The target is a peptidase M15A C-terminal domain-containing protein from a marine sediment metagenome, and the sequence used here may be just one domain of it. The binder is a 122-residue nanobody, numbered sequentially along its chain. Every structure and outcome below is a prediction, and none comes from a binding measurement.

Target sequence: MWRAKSERVNIGELHPQLRLALEKAGVLHDLLFGKPLIVTSGNDGRHSRTSRHYRNMAIDIRSWDKSELGQLTFHVILAQLAKEYDLAIFDERNRDKAPHWHLEIAD

Starting nanobody: QVQLQESGGGLVQAGGSLRLSCAASGNITSFNPMGWYRQAPGKEREFVASISWDGDTNYADSVKGRFTISRDNAKNTVYLQMNSLKPEDTAVYYCAVLILDLALGLLFDLYWGQGTQVTVSS

Predicted structure:
Amino acid sequence: MWRAKSERVNIGELHPQLRLALEKAGVLHDLLFGKPLIVTSGNDGRHSRTSRHYRNMAIDIRSWDKSELGQLTFHVILAQLAKEYDLAIFDERNRDKAPHWHLEIAD
Amino acid sequence: QVQLQESGGGLVQAGGSLRLSCAASGNITSFNPMGWYRQAPGKEREFVASISWDGDTNYADSVKGRFTISRDNAKNTVYLQMNSLKPEDTAVYYCAVLILDLALGLLFDLYWGQGTQVTVSS
Repeated sequence: MWRAKSERVNIGELHPQLRLALEKAGVLHDLLFGKPLIVTSGNDGRHSRTSRHYRNMAIDIRSWDKSELGQLTFHVILAQLAKEYDLAIFDERNRDKAPHWHLEIAD
Repeated sequence: QVQLQESGGGLVQAGGSLRLSCAASGNITSFNPMGWYRQAPGKEREFVASISWDGDTNYADSVKGRFTISRDNAKNTVYLQMNSLKPEDTAVYYCAVLILDLALGLLFDLYWGQGTQVTVSS
């Protein structure tokens, strides 16, 4: 299953397709790693790439709590989920702040 | 393509034990992650236990030390040994398997069993 990083993470009004993808990603994460998928941002916080987060059309997912092989595997899974649910995935694991994957509703 | 059949549920007194089984049909290996979820009335489905793709076992905090997941690869069967049962463990228990097809890219399929009722009376 998935969990928010903190009570500050706001996903209560998330776009339905993104919510469905998140729920499925949570189950896959449980089975692969035996721990919850951590959502680090929704319609909260400060976003340099903007708009999609503030419109409930994007989420950030923690990457660094998995091994290097685990991260490679889960990235592929997220890319396939993105295709299934018409999302875009961005690999933001090389950011100075909190390495993560960014998922958003595709155009 | 894959079918899961749970068994071993029933009514048990608090402090008792049950052993759930989940037999998988179809083409699975020891590298296919398998796990148990449960859903109590009016609650969301929650993670219970898993055997990950590298064979590690994992448990929800609420069941650690009481439940044990294991797998018999020869029978394609996963088990959940449930000890020291509490009324809060009352739920429908679901088995799941993740099939990964590595042949032409990493395609995945997630399969669920139909569930087995576990009822723990005080």

The site lies mainly on two helical stretches of the target, K24 to F33 and T73 to L81, with M1 and G34 in loops. At the start, the binder's framework residues Y37, F47 and W112 lie against the first stretch, CDR1 and CDR2 meet its far end, and CDR3 reaches across both. Each mutant is built on and compared with the parent sequence, meaning the best design so far.

What do M34L, I51L and N58Q do together? Predicted affinity is about the same, so the parent sequence stays. Binder positions 34 in CDR1 and 51 in CDR2 only graze target L31, before and after. In CDR2, the longer Q58 keeps the contact with target G34 and also reaches target K35, hydrogen bonding to its backbone, while binder F108 loses target K24. The extra hydrogen bond brings no net gain in this combination.

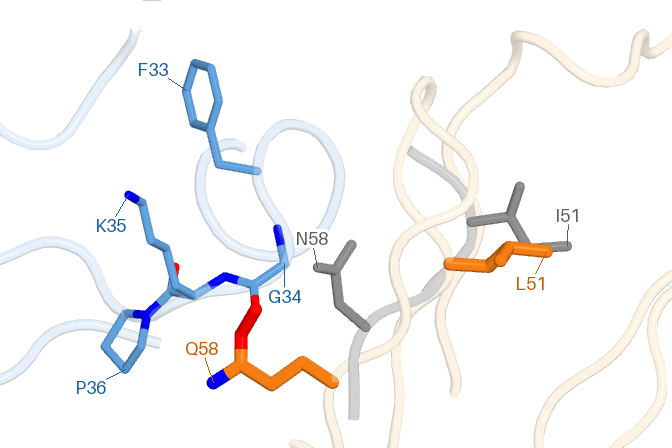
N58Q and I51L near target F33, G34, K35 and P36, with old side chains in gray, new ones in orange and target residues in blue. Dashes in these pictures mark polar contacts in a single prediction; the discussion ignores those that don't recur across predictions.

How does a mutant with S50G, A96S and L110I fare? It ranks lower and is set aside. Glycine at CDR2 position 50 gives up serine's light contacts with target D30, L31 and G34. In CDR3, position 96 still just brushes target L31, and I110 adds target L28 to V27. Binder W53 and F108 lose target L32 and K24, respectively. The lost contacts may outweigh the gain, but no single substitution can be blamed.

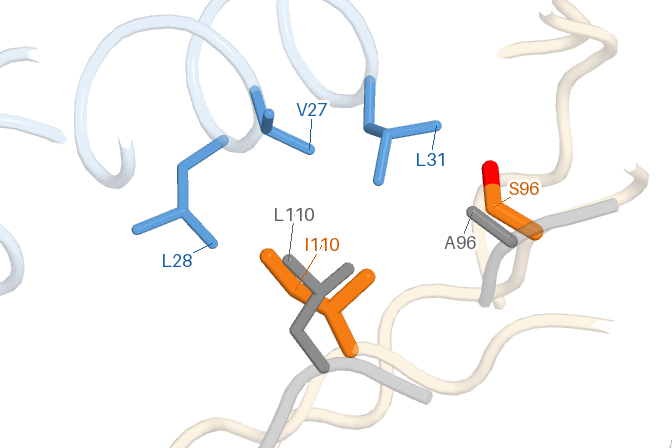
L110I and A96S with target V27, L28 and L31.

What happens with L106H in CDR3? Predicted affinity is essentially unchanged, and the substitution is not kept. Leucine rests on target V76, whereas the more polar histidine only skims target Q80. This suggests that the leucine's hydrophobic contact contributes little.

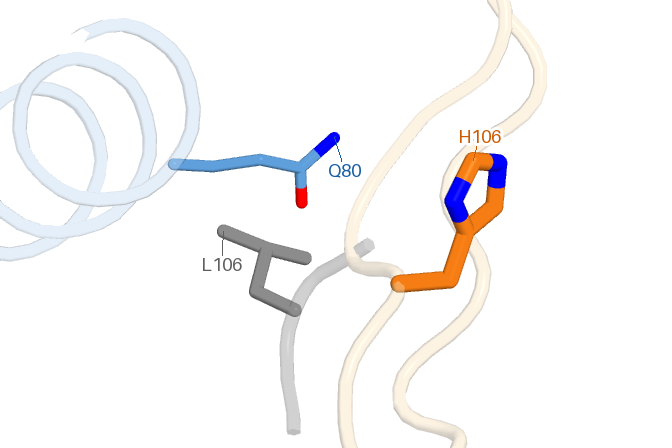
L106H beside target Q80, with the old binder laid onto the new pose.

And N58V in CDR2? The mutant ranks level with the parent sequence, which stays. Valine sits against target G34 just as asparagine does. Elsewhere, binder L110 gains target K24 and binder W53 loses target L32. Glycine offers only backbone to lean on, which may be why polar and nonpolar side chains serve equally here.

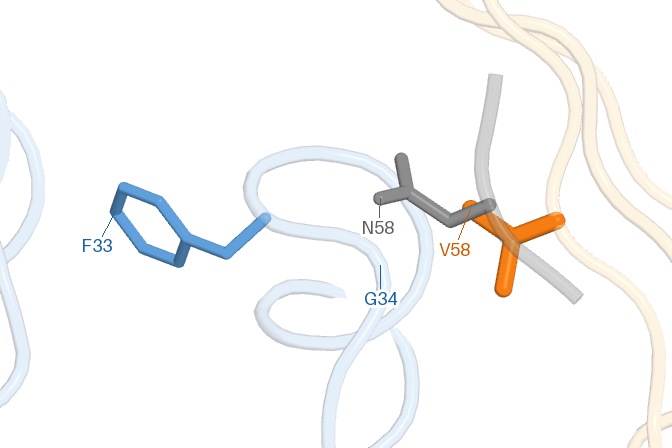
N58V next to target F33 and G34.

What is the effect of combining G35R, L106F and L110Y? Predicted affinity decreases sharply, and all three are discarded. In the parent sequence, binder G35 in CDR1 lies close to target L31, while L106 and L110 contact target V76 and V27. The mutant has no reliable pose from which to read new contacts. Each substitution adds bulk, and arginine puts a long, charged chain beside a hydrophobic residue, so crowding is a plausible cause.

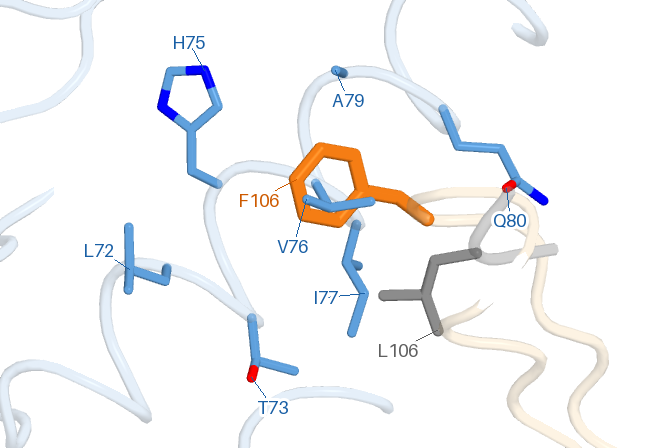
L106F among target L72, T73, H75, V76, I77, A79 and Q80, with the mutant laid onto the earlier design's pose.

Does I99T in CDR3 change anything? No real shift in affinity is predicted, and isoleucine stays. Neither side chain makes lasting contact with the target, which probably explains the tolerance. Target K24 simply trades binder F108 for binder L110 as a neighbor.

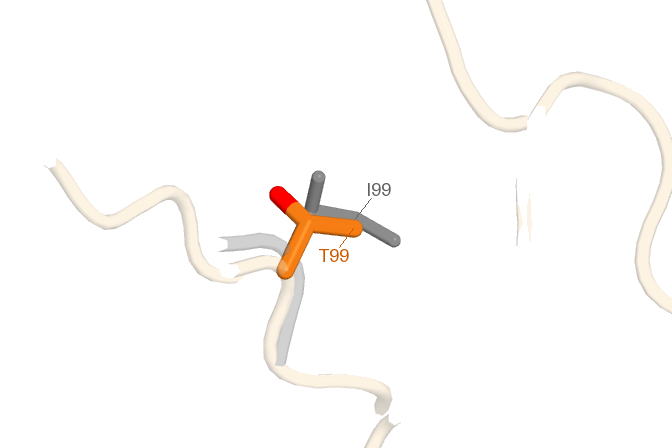
I99T, with no target residue near enough to be drawn.

What about G35P, S50I and F108L together? This mutant ranks far lower and is dropped. Originally, binder G35 and S50 both lightly touch target L31, and F108 in CDR3 spans target K24, L28, I77, Q80 and L81. No trustworthy pose emerges for the mutant. Proline could distort the binder's strand and isoleucine could crowd target L31, but the substitutions cannot be separated here.

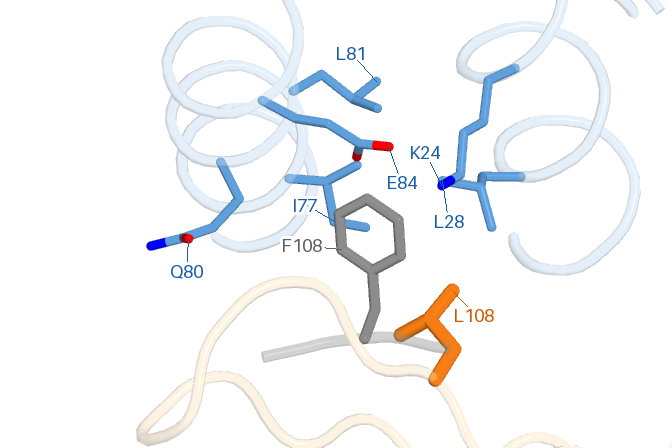
F108L with target K24, L28, I77, Q80, L81 and E84.

How does P33V in CDR1 affect the design? It is expected to enhance affinity, and the mutant becomes the parent sequence. Valine contacts target L31 as proline does, so the differences lie nearby. Binder Y37 now rests on target L31, binder S50 hydrogen bonds to that residue's backbone, and binder F47 reaches target G34, although W53 and F108 lose target L32 and K24. Removing proline's rigid ring may let this face settle more closely around the end of the helix.

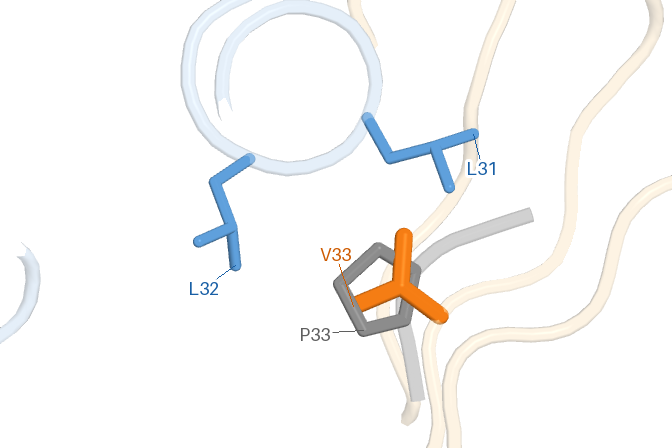
P33V beside target L31 and L32.

What does F108L do on its own? Predicted affinity holds about steady, and phenylalanine is retained. The ring contacts target L28, I77, Q80 and L81, and the residue's backbone hydrogen bonds to Q80. Leucine keeps only the packing against I77 and Q80. A smaller hydrophobic side chain apparently suffices, so the earlier triple mutant's fall more likely comes from G35P or S50I.

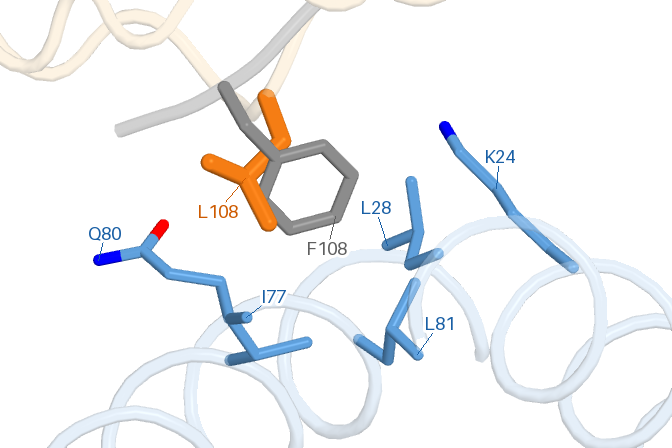
F108L against target K24, L28, I77, Q80 and L81.

How do N58K, L107S and L110F perform as a set? Predicted affinity is higher, and all three are carried forward. Binder K58 extends from target G34 to F33, while S107 in CDR3 eases away from target Q80. F110 covers target V27, L28 and L31, where leucine covers only V27. Binder L100 gains target T73, L98 loses target L28, and Y37 exchanges its hydrogen bond to target D30 for one to the backbone of target L31. An aromatic ring suits this hydrophobic helix face, though the gain belongs to the set as a whole.

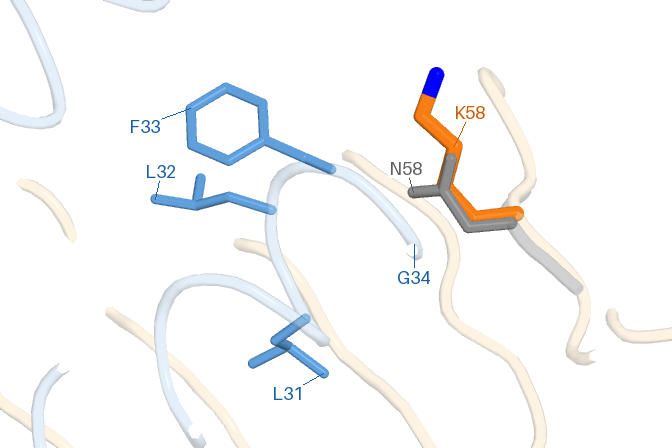
N58K near target L31, L32, F33 and G34.

What comes of G35Y, V97T and L100V? They are expected to reduce affinity greatly, and none is kept. Binder G35 and CDR3 residue V97 start out at the edge of target L31, with L100 against target T73. The mutant cannot be placed with confidence. A large tyrosine may not fit where glycine sits, although the two CDR3 substitutions could also contribute.

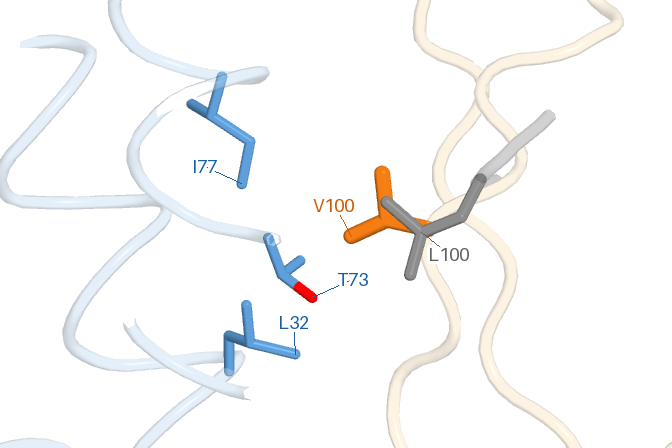
L100V with target L32, T73 and I77.

What if the only substitution is S50F? Predicted affinity is much lower, so serine remains. Binder S50 nestles against target L31 and hydrogen bonds to its backbone, while the phenylalanine mutant has no dependable pose. The ring cannot make that bond and is probably too large for the space.

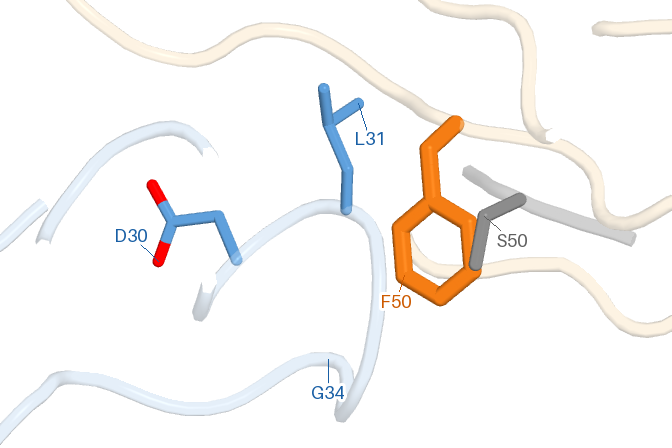
S50F beside target D30, L31 and G34.

Where does L106D leave the design? Predicted affinity increases, and this mutant is the new parent sequence. Aspartate contacts target V76 as leucine does, binder L102 now joins it there, and binder Y37 loses its packing against target D30. No salt bridge appears, and the contacts do not clearly explain the gain. Since histidine is also tolerated, this position may be exposed enough to accept polar groups, with aspartate perhaps adjusting the CDR3 loop.

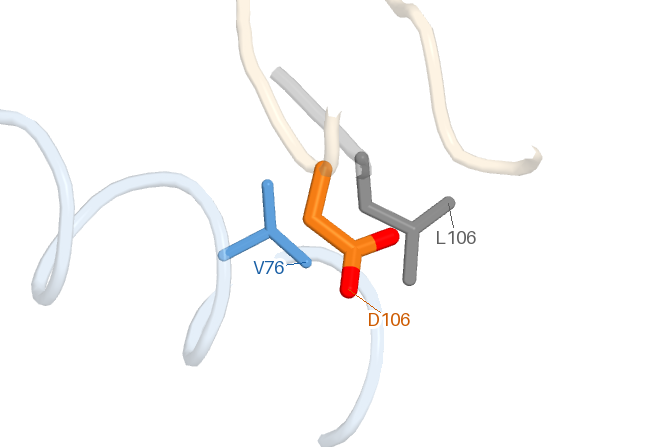
L106D next to target V76.

What follows from F110A in CDR3? The mutant ranks far below the parent sequence, and phenylalanine stays. The ring lies on target V27 and L28, which alanine can hardly reach. Binder Y37 loses target V27 and its hydrogen bond to the backbone of target L31, returning to target D30. Binder L100 leaves target T73, and L98 regains target L28. The ring thus seems both to cover a hydrophobic patch and to hold its neighbors in position.

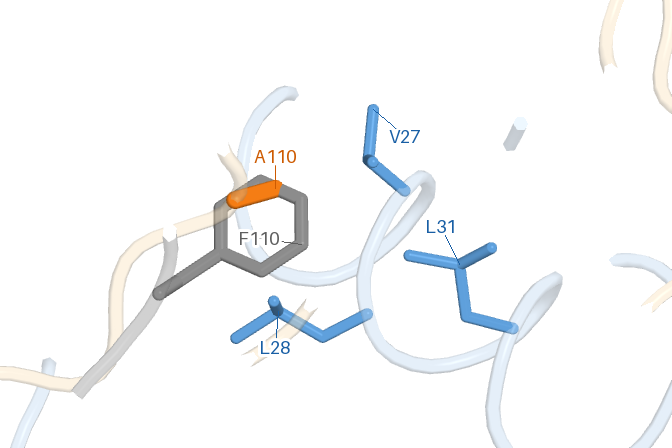
F110A with target V27, L28 and L31.

Does Y59N in CDR2 make a difference? Affinity is expected to stay much the same, and the substitution is not adopted. Tyrosine only brushes target G34, and asparagine has no persistent contact, so there is probably little to lose at this rim position.

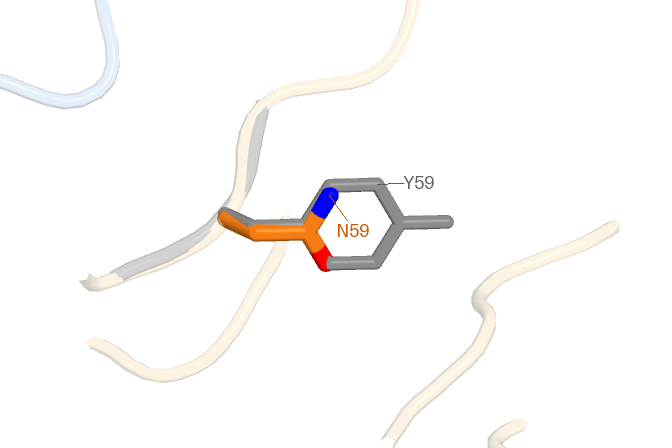
Y59N, with no target residue close enough to appear.

How does the combination of G35K, S50G and S107Y turn out? Predicted affinity decreases steeply, and the parent sequence stands. The binder shifts on the target. Its new lysine hydrogen bonds to the backbone of target L31, but G50 loses serine's bond and packing there. Y107, replacing a barely engaged serine, contacts target K24, L28, I77, Q80 and L81 and hydrogen bonds to target E84 and the Q80 backbone. Binder V33 slides from target L31 to L32, W53 and D54 reach target L69 and S67, and Y37 loses target V27. The many new contacts apparently cannot make up for disturbing the fit around target V27 and L31.

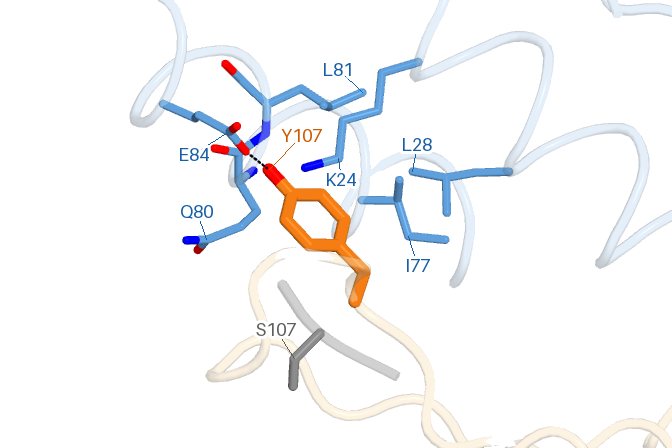
S107Y among target K24, L28, I77, Q80, L81 and E84, with the old binder laid onto the new pose.

And S50I by itself? It is expected to reduce affinity by a wide margin and is not kept. Isoleucine lacks the hydroxyl with which serine can bond to the backbone of target L31, and no convincing pose is found. As with phenylalanine, a larger hydrophobic side chain seems not to fit, even beside a leucine.

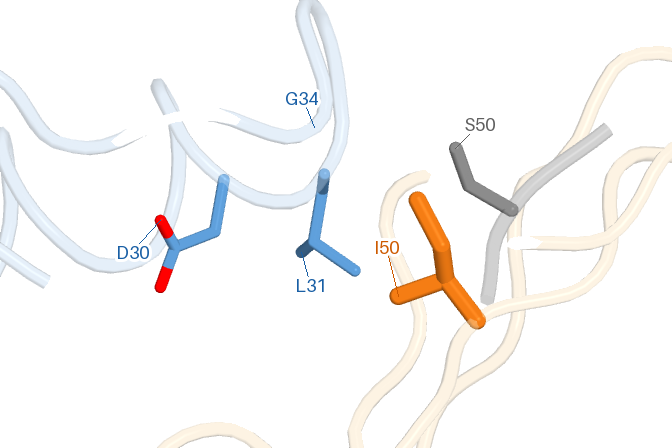
S50I with target D30, L31 and G34.

What is the result of L100V, S107N and F108I, all in CDR3? The mutant ranks lower, leaving the parent sequence in place. The shorter V100 nearly loses target T73, and N107 only grazes target Q80, much as serine does. I108 keeps target I77, Q80 and the backbone hydrogen bond, and gains V76 but loses L28 and L81. Thinner packing across the helices may be responsible, though leucine's earlier tolerance at 108 cautions against blaming that position alone.

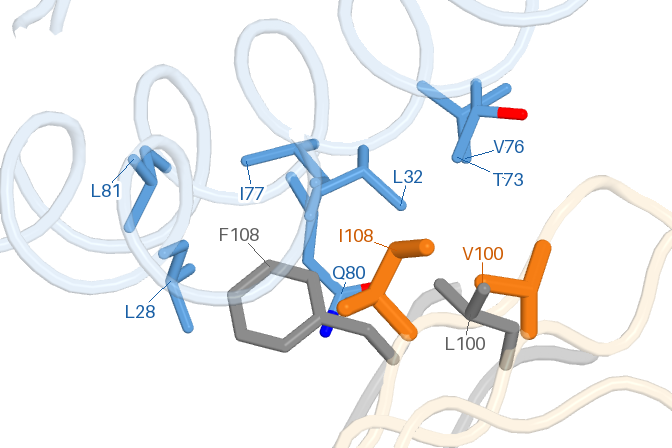
F108I and L100V with target L28, L32, T73, V76, I77, Q80 and L81.

The best design overall carries P33V, N58K, L106D, L107S and L110F. Its predicted affinity is much higher than that of the starting nanobody, and its modelled interface is moderately confident.

Final nanobody: QVQLQESGGGLVQAGGSLRLSCAASGNITSFNVMGWYRQAPGKEREFVASISWDGDTKYADSVKGRFTISRDNAKNTVYLQMNSLKPEDTAVYYCAVLILDLALGDSFDFYWGQGTQVTVSS

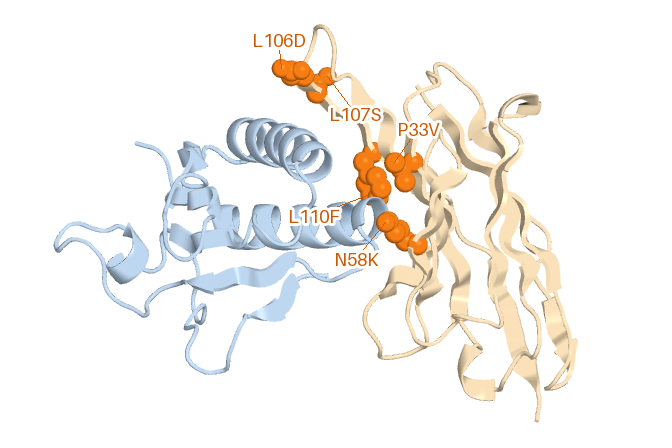
The whole final complex, with the target in pale blue, the binder in pale orange and side chains that differ from the start as orange spheres.

What does this target want from a binder? The predictions favor close hydrophobic cover of target V27, L28 and L31, together with hydrogen bonds to the backbone there. On the binder, that means a large hydrophobic side chain at 110, with phenylalanine far ahead of alanine, valine rather than proline at 33, and a small, hydrogen-bonding serine at 50. Framework residues Y37, F47 and W112 complete this face, though they are never varied.

Binder L98, L100, L102 and F108 supply hydrophobic contact with the other helix, at target T73, V76, I77, Q80 and L81. Leucine is tolerated at binder position 108, and aspartate is preferred to leucine at 106. Positions 58, 59 and 99 look permissive, and K58 and S107 are supported only as part of a set.

Above all, the predictions argue against bulk at binder position 50 and against shrinking 110 to alanine. They also favor keeping binder G35, since every mutant that replaces it ranks far lower, although each carries other substitutions too. Extra contacts are no assurance of higher predicted affinity, particularly when the fit around target L31 is disturbed.